Shaping a Minibinder Against an Agglutinin Domain Protein

The starting design is a helical minibinder of 80 residues that rests its second and third helices against the target, an agglutinin C-terminal domain-containing protein from a Candidatus Aminicenantes bacterium. All structures and binding effects here are computed, not measured.

The target sequence, possibly one domain of the protein: MILDHHQVGEILWAALKKKLLDGWINFLLPDNEYWAAPMADYEAIIEESTLDRMKFIGEKADCDDFALLLKAAFIRAAWKDGKRRRPYCFGEVWGQLPMSHAINWLIDDTETLYFVEPQSDEIFLPRADDTGIKLVKG

The starting binder: SILDEIESRINELSDYVSELSDDTPPEAIAYIRSMADSIRDQTQEVVYVTDDNRRIVPIILDLSDAVEKISYYEERRRRQ

A model of the two together, with the target as the first chain:
């Protein structure tokens, strides 16, 4: 499913508008179109990248390093056979979240927003206490 | 309407932001940041009381993009 950045923004706003830190309305969607893939595709890319991400991370890594490396895995996956494809509908969430100050997000082909914990690779629906969001970046 | 005013201010902000360069004086960057912050404050007053998401989401995206570009030039000044 291909979503334009306004469609992605509407999904993000509907899901997250009550979870933003006051004064921090910050959705950065630098591409015009995003690939909202089936969940199985997201799970496969996450699983395939785990060992490479763990090799890169030192013992002093913090949560934004994990979130950045997982986003990088999706950037690489969007390039195939020397061709640039549309970016996956996948990015980073920054804020004062209960688990971390940086995690990931995805939108699948059912137009559902999920969070991803890049340290455990857990995919989950945003929880009631996942508040204090300062930035959502695609 | 208030959304008409916000959209108009974002268009003006975008014009200023499009002219940012490495030659832009720090006080001009600060003025543009102050304008962006004022628009953000105004937008925050309305986003939770309107149901016009088709207008609100482009406003959020355009404002977010403008603020990121301002931040890019603020960061370059700090490094020099």
């Amino acid at each position: 499913m291909i979503l334009d950045h306004h469609q992605v923004g509407e999904i993000l706003w509907a899901a997250l508008k009550k979870k933003l830190l006051d004064g921090w309305i910050n959705f950065l969607l630098p591409d015009n179109e995003y690939w909202a893939a089936p969940m199985a595709d997201y799970e496969a890319i996450i699983e395939e990248s785990t060992l490479d991400r763990m090799k890169f991370i030192g013992e002093k890594a913090d949560c934004d390093d994990f979130a950045l490396l997982l986003k990088a895995a999706f950037i690489r996956a969007a390039w195939k056979d020397g061709k640039r494809r549309r970016p996956y509908c996948f990015g980073e969430v920054w804020g004062q979240l209960p688990m971390s100050h940086a995690i990931n997000w995805l939108i699948d082909d059912t137009e559902t927003l999920y969070f991803v914990e890049p340290q455990s690779d857990e995919i989950f629906l945003p929880r009631a206490d996942d508040t204090g969001i300062k930035l959502v970046k695609g | 309407s208030i959304l008409d005013e916000i959209e108009s201010r974002i268009n003006e902000l975008s014009d200023y932001v499009s002219e940012l360069s490495d030659d832009t004086p720090p006080e001009a960057i600060a003025y543009i940041r102050s304008m962006a912050d004022s628009i953000r404050d105004q937008t925050q007053e309305v986003v939770y009381v309107t149901d016009d998401n088709r207008r609100i989401v482009p406003i959020i995206l355009d404002l977010s993009d403008a603020v990121e570009k301002i931040s890019y030039y603020e960061e370059r000044r700090r490094r020099q």

The binder's Val47, Tyr48, Ile56, Val57 and Ile60 gather around Trp13 on a target helix, and its Asn53 hydrogen bonds to the same residue. Binder Leu61 sits among the target's His5, His6, Phe27 and Leu29. Along a target strand, binder Ser64 hydrogen bonds to the backbone of Phe27, and binder Glu68 lies against Leu28. Every swap is made in the binder and judged against the baseline, the best design so far.

How does Thr43Val, in the second helix, fare against the starting design? It is predicted to fare better. Neither threonine nor valine holds a lasting contact with the target, but nearby the binder's Gln44 now meets target Gly23, and its Val47 reaches target Ile25. Trading a hydroxyl for a methyl may help indirectly, by changing how the helix settles. Val43 joins the baseline.

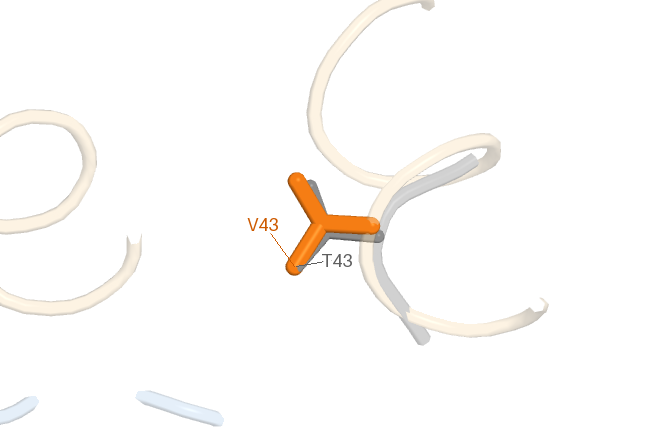
Thr43Val is shown with the old side chain gray and the new one orange; target residues, blue in close-ups, are too distant to appear. The close-ups each come from a single predicted structure, whose polar contacts are dashed; the text counts only contacts that most of the models share.

Is the combination of Leu61Ile, Asp65Ser and Glu68Arg, all in the third helix, enhancing, neutral or detrimental? Strongly detrimental, by prediction. Ile61 keeps leucine's target neighbors, but Ser65 gives up a faint touch on target Leu28, and Arg68 leaves that residue and only grazes target Pro30. Binder Tyr48 also loses target Lys17, and gains elsewhere, including a hydrogen bond from binder Asp62 to target His6, evidently fail to compensate. No single swap can be blamed, and none is kept.

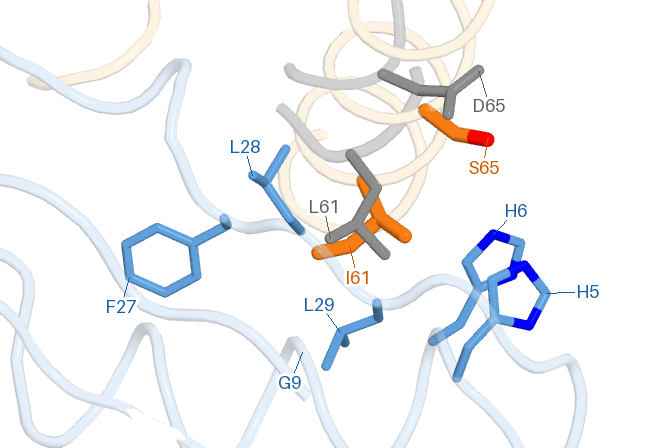
Leu61Ile and Asp65Ser appear with target His5, His6, Phe27, Leu28 and Leu29.

Is Val47Tyr, in the second helix, worth making? Probably not on this baseline; binding is predicted to fall. Tyrosine touches target Trp13 and Ile25 as valine does, but the binder's Tyr48 loses both its contact with Trp13 and its hydrogen bond to the backbone of target Lys17. The larger ring may be crowding its neighbor. The baseline stands.

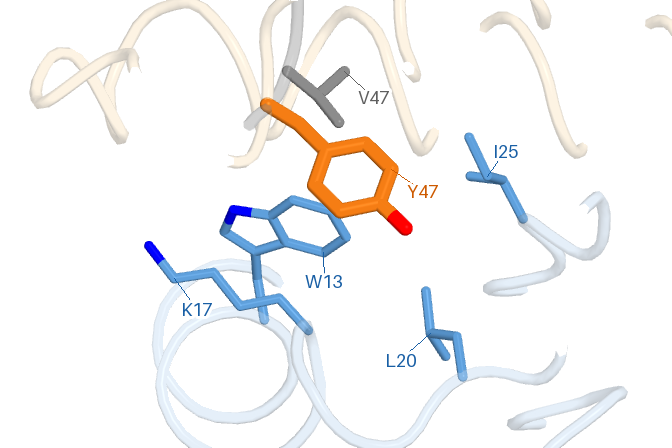
Val47Tyr is shown among target Trp13, Lys17, Leu20 and Ile25.

Does binding get worse or better with Val67Asp? Most likely neither, the prediction says. This third-helix position has no steady partner before or after, which may be why it accepts a charge. Binder Arg40 gains a hydrogen bond to the backbone of target Ile25, while binder Ser64 slips off target Asn26. The baseline is unchanged.

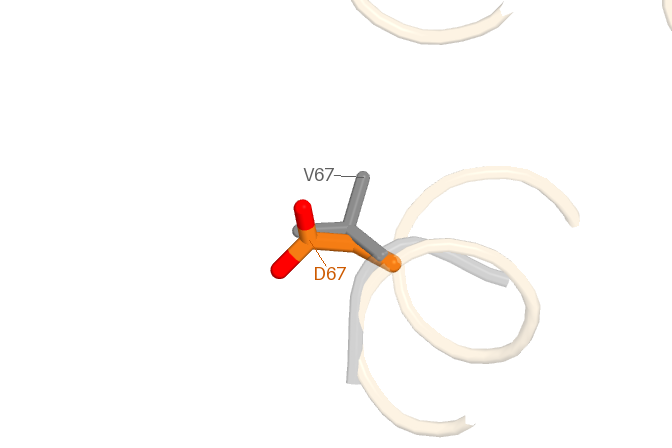
Val67Asp is shown with no target residue close enough to draw.

What are Val47Tyr, Pro58Ser and Val67Asp likely to do together? They are predicted to enhance binding. Where Val47 meets target Trp13 and Ile25, Tyr47 lies against Trp13 and Trp24 and hydrogen bonds to the backbone of Gly23. Tyrosine suits such a site, offering a ring to the tryptophans and a hydroxyl to the loop backbone. The binder's Arg40 and Val43 also meet target Trp24, and its Gln44 bonds to the backbone of target Asp22, although binder Tyr48 and Ile60 lose target Trp13 and Ile25, respectively.

In the third helix, Ser58 only brushes target His6, where proline rests firmly, and Asp67 just reaches target Asn26. Removing a proline may relax the helix and let the tyrosine fit differently, but Pro58Ser is never tried alone, so the credit belongs to the combination. All three swaps enter the baseline.

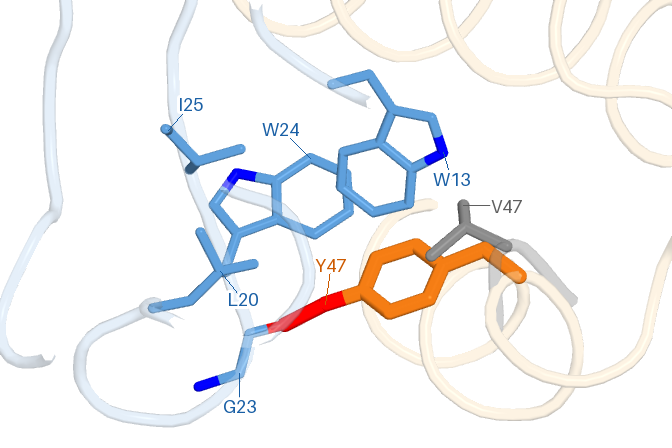
Val47Tyr appears with target Trp13, Leu20, Gly23, Trp24 and Ile25.

How does Asp65Glu compare with this new baseline? It is predicted to fare about equally. The longer side chain keeps its charge and skims target Leu28, where aspartate has no stable contact. So light a touch seems to add little, and Asp65 stays.

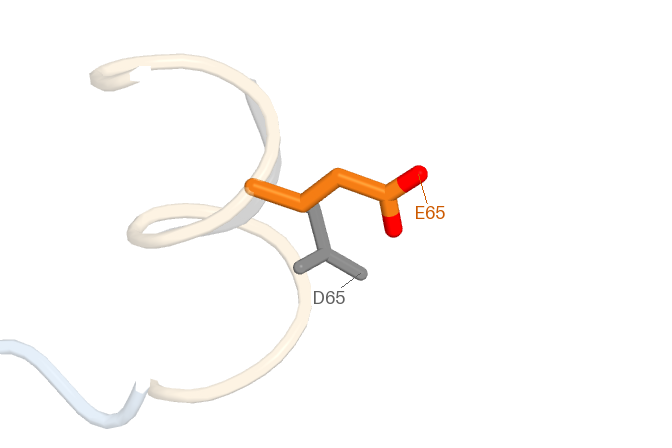
Asp65Glu is shown with no target residue in drawing range.

How would you classify Tyr48Leu, Leu61Ser and Ser64Met together? Severely detrimental in the computation, which finds no reliable placement for the binder. Only the old contacts can guide us: Tyr48 holds target Lys17, Leu61 fills the patch around target Phe27 and Leu29, and Ser64 hydrogen bonds to target Asn26 and the Phe27 backbone. Serine probably underfills the leucine site, while methionine brings bulk and no hydroxyl to the strand. The design is set aside.

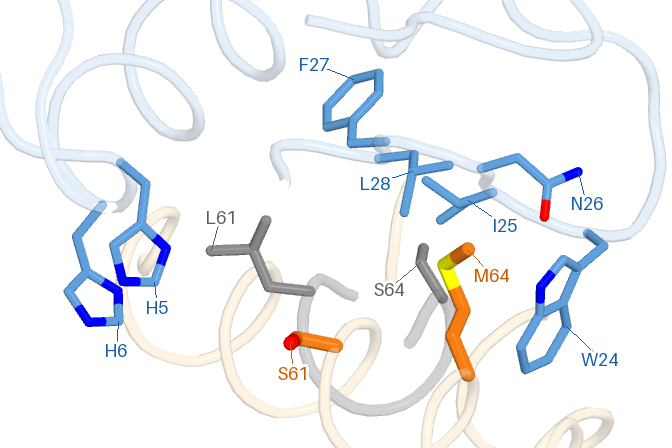
Ser64Met and Leu61Ser appear with target His5, His6 and the stretch from Trp24 to Leu28.

Is Asn53Thr, in the third helix, worth it? Not for binding; no change is expected. Asparagine rests on target Trp13, whereas threonine only grazes Trp13 and Glu10, and binder Arg54 stops packing against that glutamate. These contacts appear to contribute little. The baseline keeps Asn53.

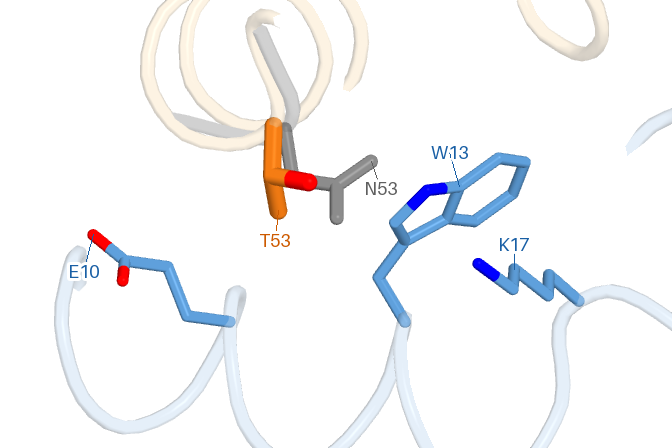
Asn53Thr is shown beside target Glu10, Trp13 and Lys17.

Do Ser18Ala, Arg40Gln and Arg77Ala, one in each helix, make binding worse or better? Neither, according to the prediction. Binder positions 18 and 77 have no lasting target contact in either form. Gln40 leans on target Trp24 as arginine does, suggesting that this contact does not require a positive charge. None of the swaps is carried forward.

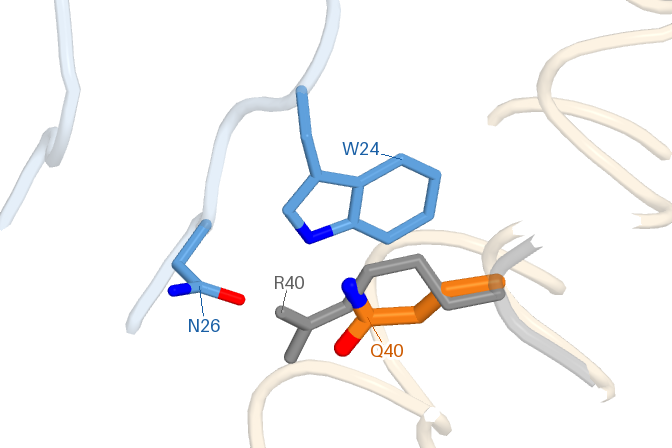
Arg40Gln appears with target Trp24 and Asn26.

What are Gln44Glu, Val57Phe and Asp67Gln likely to do to binding? They are predicted to diminish it greatly, leaving no trustworthy bound arrangement. In the baseline, Gln44 hydrogen bonds to the backbone of target Asp22 and Gly23, and glutamate lacks its amide donor. Val57 fits against target Gly9, Glu10 and Trp13, where a phenyl ring may be too large. Asp67 hardly reaches target Asn26, making it a weaker suspect, though the effects cannot be separated. The baseline holds.

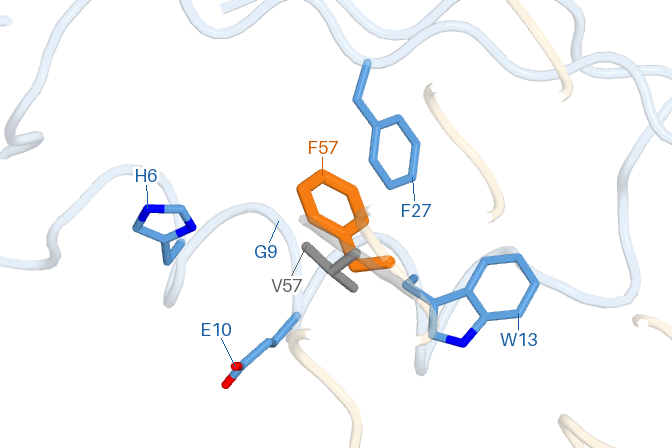
Val57Phe is shown with target His6, Gly9, Glu10, Trp13 and Phe27.

How does a design with Arg40Met, Asn53Tyr and Ile56Met fare? Far worse, by prediction, and its position on the target is uncertain. Before the swaps, Arg40 lies on target Trp24, while Asn53 and Ile56 flank target Trp13. A bulky ring and a longer, flexible chain might spoil the fit around Trp13, but there are no dependable new contacts to confirm this. All three are dropped.

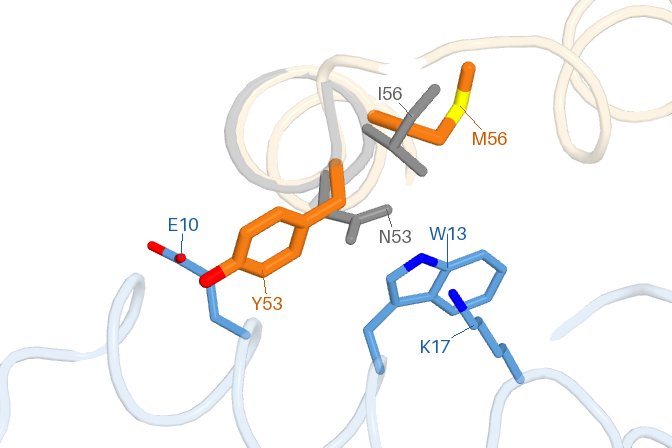
Asn53Tyr and Ile56Met are laid onto the earlier design's pose beside target Glu10, Trp13 and Lys17.

Would you call Arg54Ala enhancing, neutral or detrimental? Neutral, as modelled. This third-helix arginine forms a salt bridge with target Glu10, which alanine scarcely reaches. Salt bridges often yield little because both charges must shed water to pair, and that may apply here. Arg54 remains in the baseline.

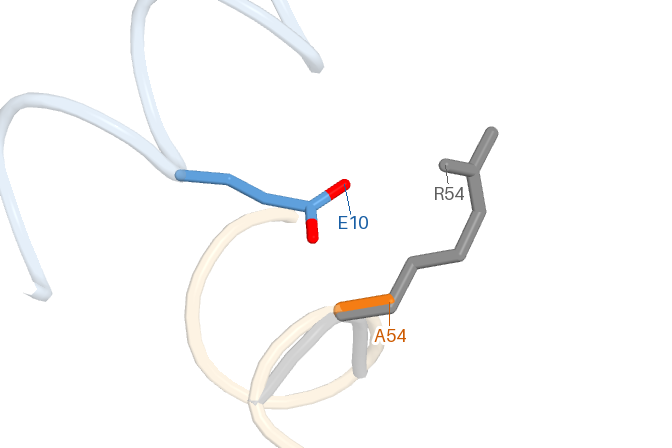
Arg54Ala is shown with target Glu10.

Are Ile56Thr, Asp67Asn and Glu68Arg worth making? Probably not; predicted binding falls steeply. Each position keeps its target partner: Trp13, a faint touch on Asn26, and Leu28, respectively. Yet binder Tyr47 loses target Trp24, and binder Tyr48 loses target Lys17. Threonine offers Trp13 less nonpolar surface, and the charge reversal may shift the binder. Both designs containing Glu68Arg lose the Lys17 contact, which is suggestive but does not isolate it. The baseline stays.

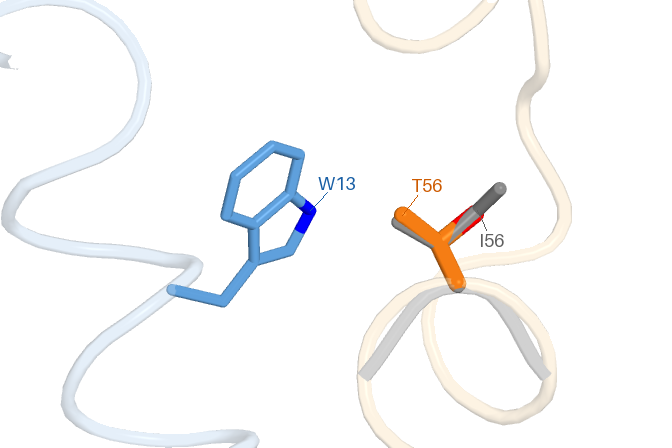
Ile56Thr appears beside target Trp13.

Does Lys69Arg move binding up or down? No real movement is predicted. One positive side chain replaces another in the third helix, and neither engages the target steadily. Lys69 is retained.

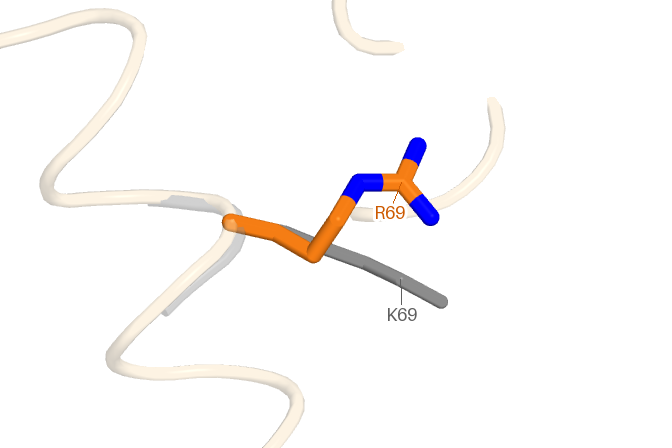
Lys69Arg is shown with no target residue near enough to appear.

What should we expect from Leu63Ser, Ser64His and Glu68Tyr? Much weaker predicted binding, with no convincing way to seat the binder. The baseline's Leu63 covers target Trp24, its Ser64 bonds to target Asn26 and Phe27, and its Glu68 rests on target Leu28. Losing a nonpolar contact while pushing rings toward the strand could plausibly disrupt this whole stretch. These swaps are left behind.

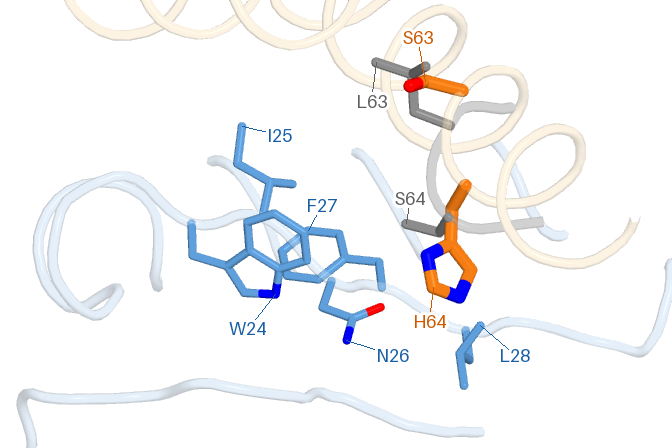
Ser64His and Leu63Ser appear with target Trp24, Ile25, Asn26, Phe27 and Leu28.

How does Leu61Asp fare on its own? It is predicted to fare far worse, and no credible complex emerges. Here a single swap is responsible. Leucine nestles among target His5, His6, Phe27 and Leu29, and aspartate would probably both remove that packing and bury a charge beside nonpolar side chains. Leu61 stays.

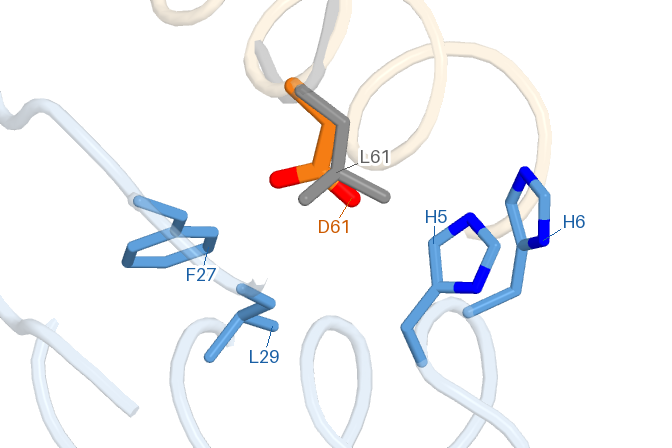
Leu61Asp is laid onto the earlier design's pose among target His5, His6, Phe27 and Leu29.

Are Arg40Ala, Val57Thr and Leu61Ile together enhancing, neutral or detrimental? Heavily detrimental in the prediction, which leaves the binder's placement unresolved. Alanine may be too short to reach target Trp24 as Arg40 does. Threonine puts a hydroxyl where Val57 meets target Gly9, Glu10 and Trp13, and isoleucine branches differently from the leucine fitted against target Phe27. Any of these could contribute, and none is adopted.

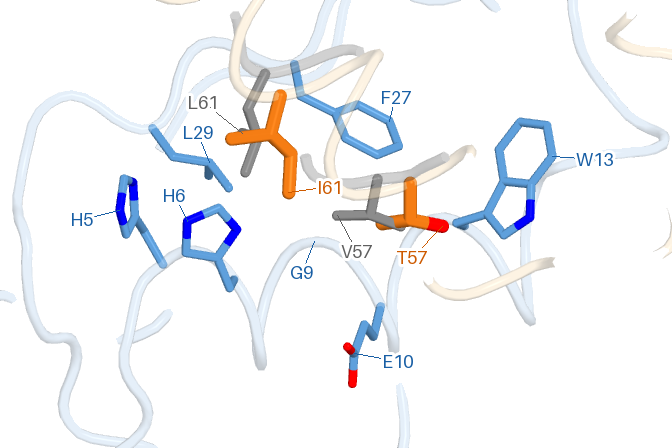
Val57Thr and Leu61Ile appear with target His5, His6, Gly9, Glu10, Trp13, Phe27 and Leu29.

The best design overall therefore carries Thr43Val, Val47Tyr, Pro58Ser and Val67Asp. It is predicted to bind better than the start, through a confidently modelled interface.

Its sequence: SILDEIESRINELSDYVSELSDDTPPEAIAYIRSMADSIRDQVQEVYYVTDDNRRIVSIILDLSDADEKISYYEERRRRQ

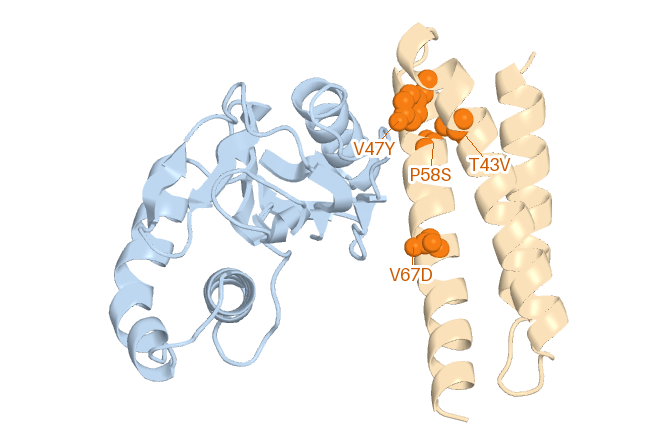
The whole final complex shows the target in pale blue and the binder in pale orange, with side chains that differ from the start as orange spheres.

What, then, does this target want from a binder? The predictions favor a nonpolar face on the third helix, with Ile56, Val57 and Ile60 around target Trp13 and Leu61 against target His5, His6, Phe27 and Leu29. Beside it, a small hydrogen-bonding residue, Ser64, appears to suit the target strand. They also favor covering target Trp24 with binder Arg40, Val43, Gln44, Tyr47 and Leu63, while Gln44, Tyr47 and Tyr48 bond to the target's loop backbone. Tyr47 helps only in the design that also brings Ser58 and Asp67.

Binder positions 18, 53, 54, 65, 69 and 77 each tolerate a swap without predicted gain, as does position 40 with glutamine. The clearest thing to avoid is aspartate at binder position 61. With less certainty, because these swaps come in groups, the predictions also disfavor other replacements for Leu61, bulk at 57 or 64, polar side chains at 56, 57 or 63, and arginine at 68.